# Designing a minibinder for 4-hydroxyphenylacetate 3-monooxygenase reductase

An arginine on a surface loop gave this site its character, placing a positive charge near a patch of hydrophobic side chains. The target was the reductase component of 4-hydroxyphenylacetate 3-monooxygenase, and the binder was a helical protein of 84 residues. All structures and outcomes here came from computational predictions assessed at the interface, and none was measured.

Target sequence: MSDTKQTVDQIRAVFGDAMRHVTATVHAITAGRDGDRHGILATAVSSLSFDPPSLLVCINRSASLHQPLATAEIFAVNVLGLENKELAQLFVDARGEDRFSLGDWQDVAGAPVLQDAQSTFVCRTVDRHEFGTHTIFIGELVHAAHRRNSAPLTYYDREFIDPASADPAS

Starting binder: QSFPEEMLELFKAKNFEGMQKLLKKYYKELMKTISNEEDKKKLKEIYKQFEIFLKFFPSGGDSFQFRIMLNQYLDGFEDLEKKQ

In silico complex, binder last:
């Protein structure tokens, strides 16, 4: 018998280990209004189309944001910058409204938007697809902003890194 | 001390075997309090995925991606507990 096919458990082990070695931009995905705001950190965010301008986010069905996002029309994608490192840590350590106790959060087009994020996109959900543990939410942009001189908060292995300071032997 | 707080303490102590044991214990206890069949099914699904996550997603300590995913599973348990 050939031993070339991986089992599901072997794939899970390799996948889990490999995920630590994938560079990722950190996003805060937010929805709701004052007193009932929800947010999580996520790395599974991608641009989708320019016509219409759109993106997708992959949200675990067990995440606190999932149910509010499944019923909301509007959510924000806040691309965190290096200056938002403490906020990213707070989002991991705190729960519920306590996640919004740091940073300048304003309601923009119906969602909580971090004013000093590297980039912010407010989206209207136009489609969704479930697979496994996650729902893919497809959002058409209704608002976008960015800061030209802000580097994205990037995570590699167990460290936050500054991609602008990295010098690949050039 | 809440289940999320205990799990985070075990994570900070890098006691991943303890995390797996606590998850199983708490799952059994929470399941006893649930009467709604749909909620039971939801908890079983979360437990299965959380167990797989703790077994296979890297236990190499303070990975930020691990902490993000851990919090998502803790959210699922907490939301079901509060609903009861």
């Amino acid at each position: 018998m050939s031993d070339t096919k991986q089992t599901v458990d072997q794939i899970r082990a390799v996948f889990g280990d490999a995920m630590r070695h994938v560079t990722a931009t950190v996003h805060a995905i937010t929805a709701g209004r004052d007193g009932d705001r929800h947010g999580i950190l996520a790395t599974a965010v991608s641009s989708l189309s320019f016509d219409p301008p759109s993106l997708l986010v992959c949200i675990n069905r067990s995440a606190s944001l999932h149910q509010p996002l499944a019923t909301a029309e509007i959510f924000a994608v806040n691309v965190l910058g290096l200056e938002n490192k403490e906020l990213a840590q707070l989002f991991v350590d705190a729960r519920g409204e306590d996640r919004f106790s740091l940073g300048d959060w304003q309601d923009v087009a119906g969602a909580p938007v971090l004013q000093d994020a590297q980039s912010t996109f407010v989206c209207r959900t136009v489609d969704r697809h479930e697979f496994g543990t996650h729902t893919i939410f497809i959002g058409e942009l209704v608002h976008a902003a960015h800061r030209r001189n802000s580097a994205p908060l990037t995570y590699y292995d167990r460290e936050f890194i500054d991609p602008a300071s990295a010098d690949p032997a050039s | 001390q809440s289940f999320p707080e205990e799990m985070l303490e075990l994570f900070k102590a890098k006691n991943f075997e303890g995390m797996q044991k606590l998850l199983k214990k708490y799952y059994k206890e929470l399941m006893k309090t649930i009467s709604n069949e749909e909620d039971k099914k939801k908890l079983k699904e979360i437990y299965k995925q959380f167990e797989i996550f703790l077994k296979f997603f890297p236990s190499g300590g303070d990975s930020f991606q691990f902490r993000i995913m851990l919090n998502q599973y803790l959210d699922g348990f907490e939301d079901l507990e509060k609903k009861q």

In the starting model, the binder's fourth helix ran from the hydrophobic patch around target Leu41, Val92 and Tyr155 toward that arginine, Arg95. Its third helix lay against target Arg12 and Gly16. Each design was made from the best one so far, the current lead, and compared with it.

## p.Phe64Arg/p.Gln65Arg

With p.Phe64Arg/p.Gln65Arg, the binder was predicted to bind worse. Binder Phe64 had nestled among target Leu41, Ala88, Val92, Tyr155 and Phe160, while its neighbor Gln65 only grazed the surface. The variant could not be placed reliably on the target. Putting a charge in a hydrophobic pocket was a plausible cause, although the two changes were not separated. Both were dropped.

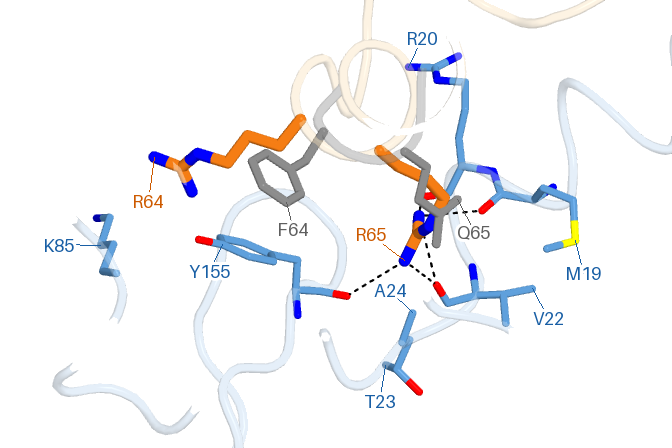
The p.Phe64Arg/p.Gln65Arg changes near target Met19, Arg20 and Tyr155, with old side chains in gray, new ones in orange and target residues in blue. Dashes in these pictures mark polar contacts in a single prediction; a bond that most other predictions lack is treated as absent in the text.

## p.Lys12Tyr

When p.Lys12Tyr was introduced, the modelled complex was about as tight as before. Lys12, in the binder's first helix, had no lasting contact, whereas tyrosine hydrogen-bonded to target Asp93. Meanwhile, binder Phe64 lost its packing against target Ala88 and Val92, which may have offset the gain. The starting design remained the current lead.

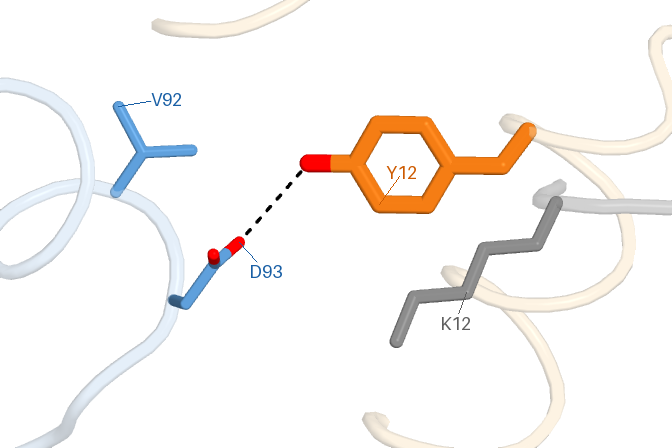
The p.Lys12Tyr change beside target Val92 and Asp93.

## p.Ser63Asn/p.Asn71Ser/p.Glu78Asp

Predicted binding after p.Ser63Asn/p.Asn71Ser/p.Glu78Asp was greatly improved. In the loop before the binder's fourth helix, Asn63 packed against target Arg20, where serine had made only glancing contacts with the target. Within the helix, Ser71 rested on target Val92, replacing the asparagine's hydrogen bonds to Val92 and Arg95. Asp78 lay against target Arg95 without the glutamate's salt bridge.

Elsewhere, binder Asp75 switched its salt bridge from target Arg95 to Arg99, and binder Pro4 and Tyr73 gained contacts. Shorter side chains may have let the helix settle better, but no single change could be credited. All three entered the current lead.

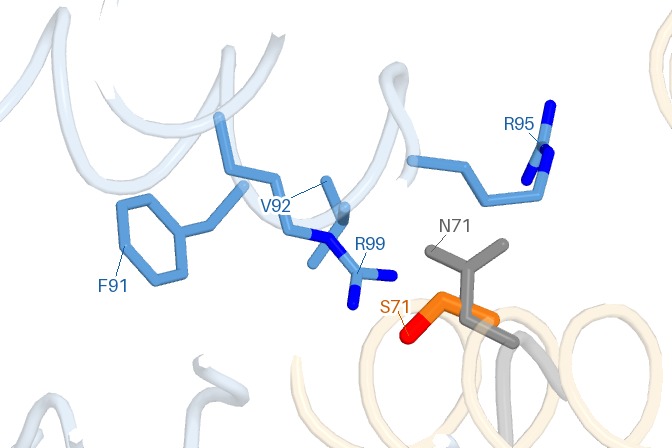
The p.Asn71Ser change among target Phe91, Val92, Arg95 and Arg99.

## p.Gln72His

On the binder, p.Gln72His raised predicted binding above that of the current lead. Gln72, in the fourth helix, had hydrogen-bonded to the backbone of target Leu41 and touched Ala63. Histidine kept both interactions and added packing against target Ile40 and Asn60. Its flat, polar ring probably filled the space better while still satisfying the backbone. Binder Arg67 also gained a hydrogen bond to target Gln89, although binder Pro58 lost its contacts. The histidine was carried forward.

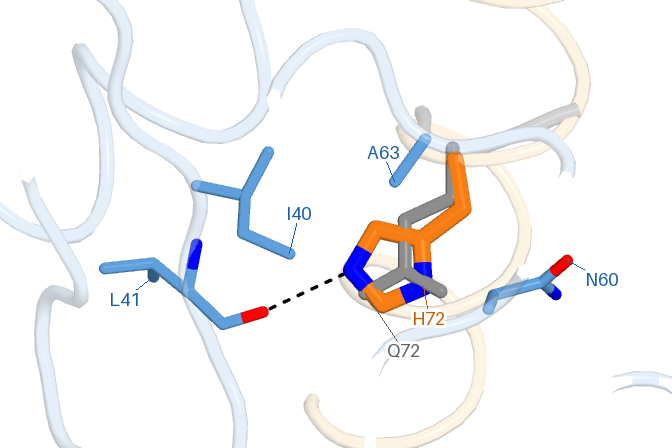
The p.Gln72His change beside target Ile40, Leu41, Asn60 and Ala63.

## p.Phe57Trp

As for p.Phe57Trp, the binder was expected to bind about as well as before. Phe57, in the third helix, lay over target Gly16, whose lack of a side chain leaves room for a ring. Tryptophan also reached target Met19, but the extra surface brought no evident benefit, and phenylalanine stayed.

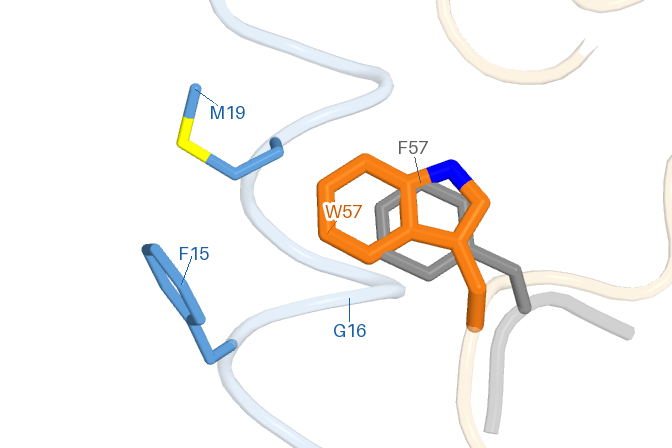
The p.Phe57Trp change near target Phe15, Gly16 and Met19.

## p.Ile68Ala/p.Leu74Gly

Once p.Ile68Ala/p.Leu74Gly was introduced, the predicted complex was much weaker. Binder Ile68 had packed against target Leu41, while Leu74 had no persistent target contact. No dependable binding position emerged for the variant. Alanine removed hydrophobic bulk and glycine tends to destabilize helices, so either could have harmed the fourth helix's fit. Neither was kept.

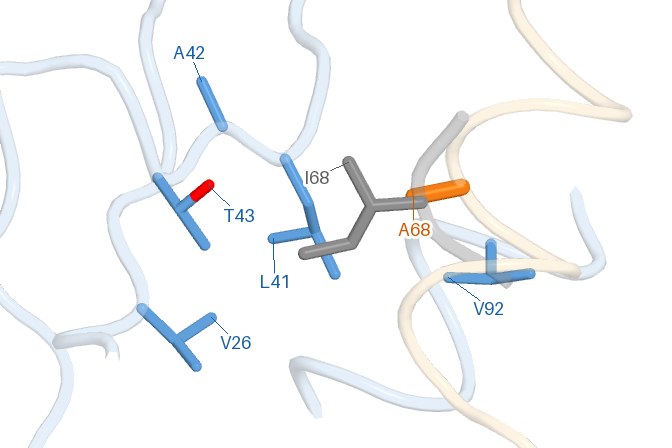
The p.Ile68Ala change near target Val26, Leu41 and Val92.

## p.Leu8Pro/p.Ile68Asn

Computed binding after p.Leu8Pro/p.Ile68Asn was sharply reduced. Binder Asn68 still touched target Leu41, adding a hydrogen bond to its backbone and packing against Val92. Pro8 lost the leucine's faint contact with target Asp93, and binder Pro4 and Tyr73 lost their packing. Burying a polar amide may have cost more than the new bond returned, or proline may have distorted the first helix. The pair was discarded.

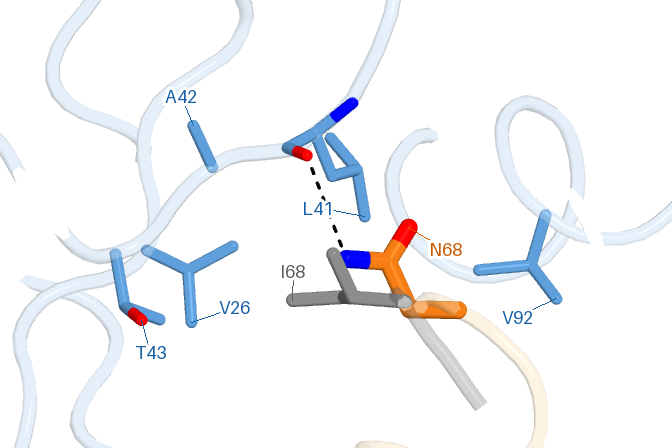
The p.Ile68Asn change near target Leu41, Thr43 and Val92.

## p.Lys12Tyr/p.Gln49Asn

With p.Lys12Tyr/p.Gln49Asn on the binder, predicted binding rose above that of the current lead. Where lysine had been disengaged, Tyr12 packed on target Asp93 and hydrogen-bonded to both it and Gln89. Asn49, in the third helix, touched target Thr133 just as glutamine had. The tyrosine offered the more visible explanation, but it had been neutral alone in the starting design, so Asn49 or the intervening changes may have mattered. Both changes were carried forward.

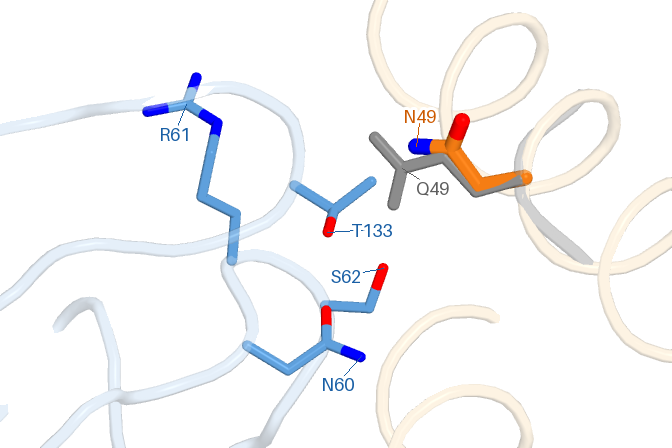
The p.Gln49Asn change near target Asn60, Arg61, Ser62 and Thr133.

## p.Gln65Pro

As for p.Gln65Pro, the binder's predicted affinity ended up about the same. Binder Gln65 had brushed target Met19, Val22, Ala24 and Thr43, while proline packed against Tyr155. This position lay in the first turn of the fourth helix, where proline is often tolerated because no backbone amide hydrogen is needed for helical bonding. Glutamine was retained.

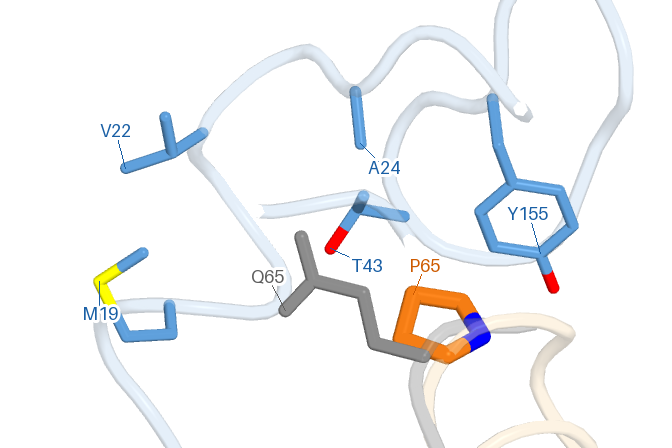
The p.Gln65Pro change near target Met19, Val22 and Tyr155.

## p.Phe64Tyr/p.Leu74Gln

When p.Phe64Tyr/p.Leu74Gln was introduced, the modelled complex was far weaker. Binder Tyr64 stayed in the pocket and hydrogen-bonded to the backbone of target Ala88 and Gln89, but no longer packed on Val26 or Ala88. Gln74, like leucine, only skimmed target Arg95. Binder Leu8 lost its packing on target Asp93, and Tyr12 its hydrogen bond there. The hydroxyl may have suited the pocket poorly, or Leu74 may have been supporting the binder's fold. Both changes were dropped.

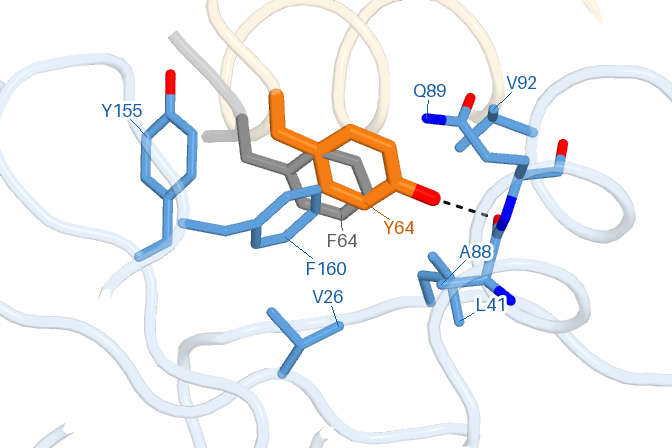
The p.Phe64Tyr change among target Val26, Leu41, Ala88, Gln89, Val92, Tyr155 and Phe160.

## p.Asn63Gln/p.Tyr73Ser/p.Asp75Tyr

Expected binding after p.Asn63Gln/p.Tyr73Ser/p.Asp75Tyr was greatly reduced. In the current lead, Asn63 packed on target Tyr155 and Tyr73 on target Ser62. Binder Asp75 hydrogen-bonded to target Ser64 and formed salt bridges with both Arg95 and Arg99. The variant's placement was too uncertain to assign contacts. Exchanging that compact acid for a bulky neutral ring was a likely cause, though not an isolated one, and the current lead stood.

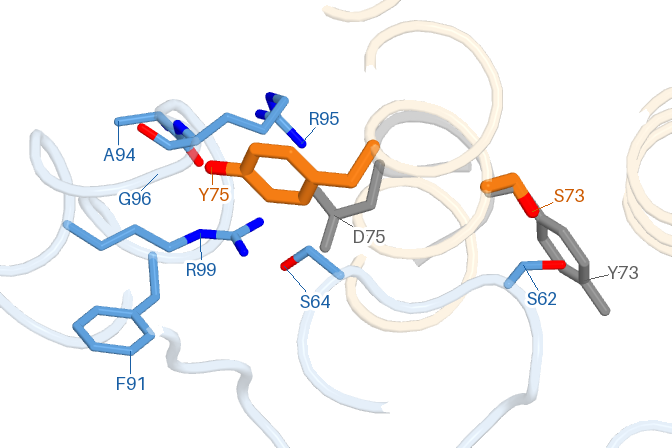
The p.Asp75Tyr and p.Tyr73Ser changes, with the variant laid onto the earlier design's pose, near target Ser62, Ser64, Arg95 and Arg99.

## p.Lys55Pro/p.Gly76Tyr

On the binder, p.Lys55Pro/p.Gly76Tyr lowered predicted binding relative to the current lead. Tyr76 kept the glycine's backbone hydrogen bond with target Ser62 and added packing there. Pro55 lost the lysine's slight contact with target Asp9, and neighboring binder Phe56 and Phe57 lost contact with target Asp9 and Gly16, respectively. This suggested that proline had disturbed the third helix, though the tyrosine could also have contributed. Neither was kept.

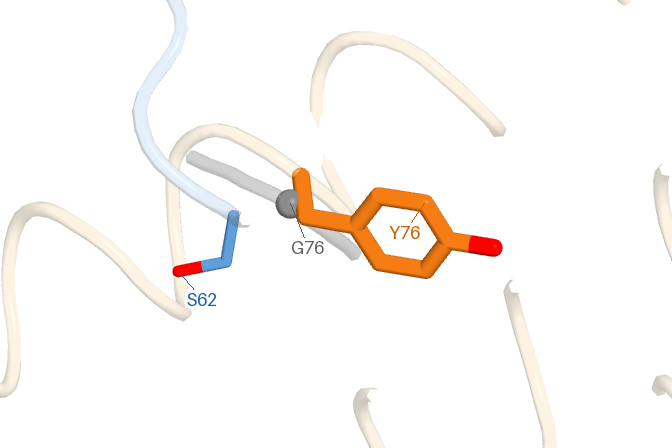
The p.Gly76Tyr change beside target Ser62.

## p.Glu45Ser/p.His72Leu

With p.Glu45Ser/p.His72Leu, the binder was predicted to bind much worse. Ser45, in the third helix, lost the glutamate's salt bridge to target Arg61. Leu72 still packed on target Ile40 and Ala63, but gave up the contact with Asn60 and the hydrogen bond to the Leu41 backbone, which a hydrocarbon side chain cannot make. Either polar loss could have mattered, and both changes were rejected.

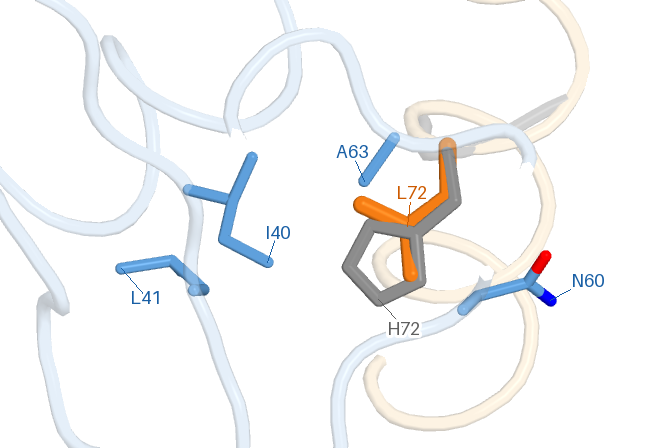
The p.His72Leu change beside target Ile40, Leu41, Asn60 and Ala63.

## p.Lys42Gln

When p.Lys42Gln was introduced, the predicted complex was essentially no different in strength. Neither side chain at this third-helix position made steady contact with the target, which probably explained the indifference. Binder Arg67 lost its packing on target Val92 without apparent cost. Lysine stayed.

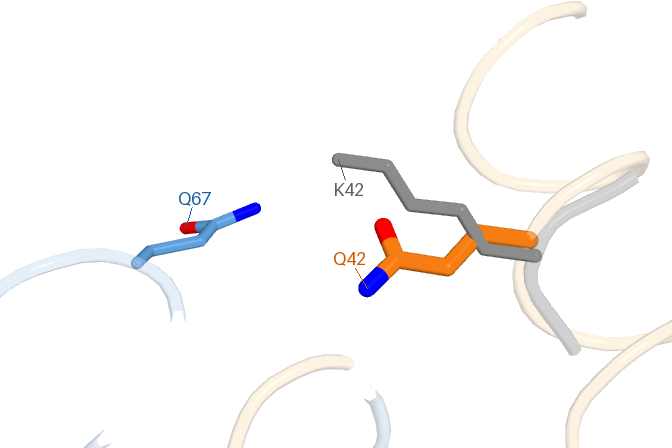
The p.Lys42Gln change, shown with target Gln67.

## p.Asp75Asn

Predicted binding after p.Asp75Asn was severely reduced. Binder Asn75 hydrogen-bonded to and packed on target Arg95, but lost the salt bridges to Arg95 and Arg99 and the contacts with Ala63 and Ser64. First-helix contacts also slipped. Asparagine is nearly the same shape as aspartate, so this single change pointed to a need for the charged carboxylate itself. Aspartate was retained.

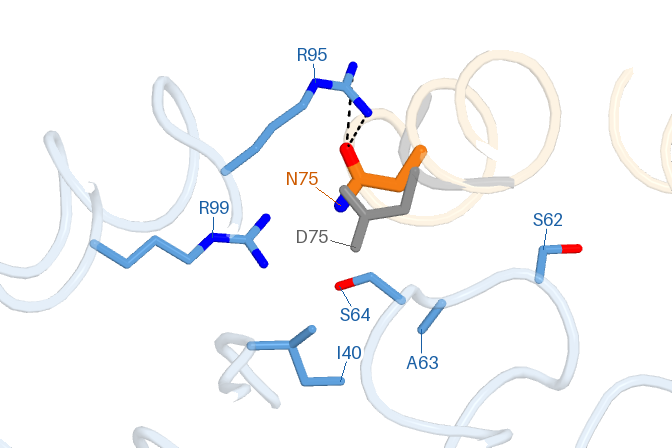
The p.Asp75Asn change among target Ala63, Ser64, Arg95 and Arg99.

## p.Asp79Ile

On the binder, p.Asp79Ile left computed binding level with the current lead. Isoleucine packed against target Ser64, which the aspartate had only brushed. Although just a helical turn from binder Asp75, this position apparently lay too far out for its charge to matter much. The change was not adopted.

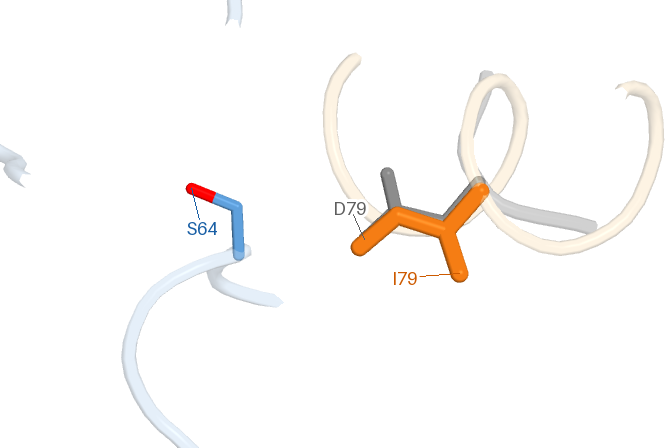
The p.Asp79Ile change beside target Ser64.

## p.Ile46Lys/p.Arg67Tyr

As for p.Ile46Lys/p.Arg67Tyr, the binder ended up with weaker predicted binding. Binder Tyr67 preserved the arginine's hydrogen bond to target Gln89 and its packing on Val92, and added a bond to Asp93. Lys46, however, lost the isoleucine's packing on target Ser62, and binder Tyr73 lost contact there too. Reduced packing around this loop may have outweighed the new bond, though the changes were not separated. Both were dropped.

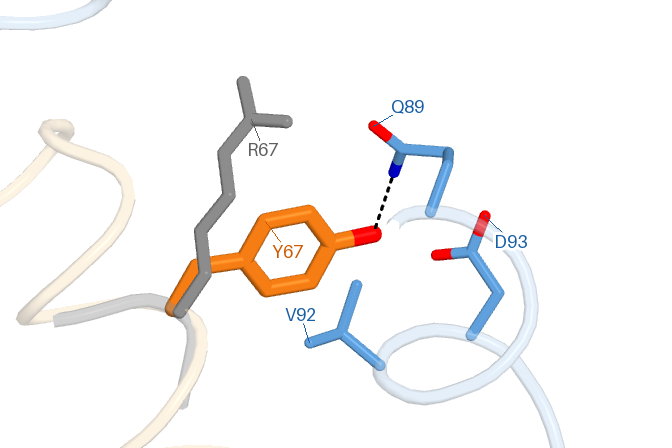
The p.Arg67Tyr change beside target Gln89, Val92 and Asp93.

## What the predictions favored

The best design overall carried p.Lys12Tyr/p.Gln49Asn/p.Ser63Asn/p.Asn71Ser/p.Gln72His/p.Glu78Asp. It was predicted to bind far better than the starting design, with a confidently modelled interface.

Final binder: QSFPEEMLELFYAKNFEGMQKLLKKYYKELMKTISNEEDKKKLKEIYKNFEIFLKFFPSGGDNFQFRIMLSHYLDGFDDLEKKQ

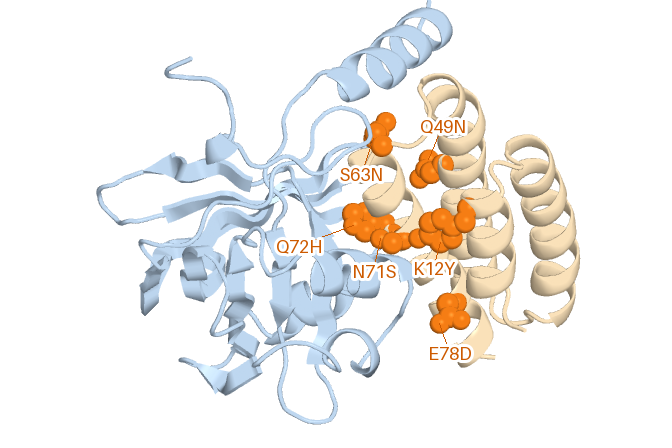
The whole final complex, with the target in pale blue, the binder in pale orange and side chains differing from the start as orange spheres.

The predictions favored an interface carried by the binder's fourth helix. Single changes gave the clearest evidence: aspartate at binder position 75 suited target Ser64, Arg95 and Arg99, and histidine at 72 combined packing with a hydrogen bond to the target Leu41 backbone.

Combined changes suggested, less firmly, keeping hydrophobic binder Phe64 and Ile68 on the patch around target Leu41, and short side chains at 71 and 78 near target Arg95. They also supported binder Tyr12 facing target Gln89 and Asp93, Glu45 opposite Arg61, and Ile46 and Tyr73 against Ser62. Binder positions 42, 57, 65 and 79 tolerated the substitutions tried alone.

Above all, the predictions argued against neutralizing binder Asp75. They also cautioned against polar groups in the hydrophobic patch, replacing binder Leu74, and placing proline or glycine within a helix, even when the resulting design gained a hydrogen bond.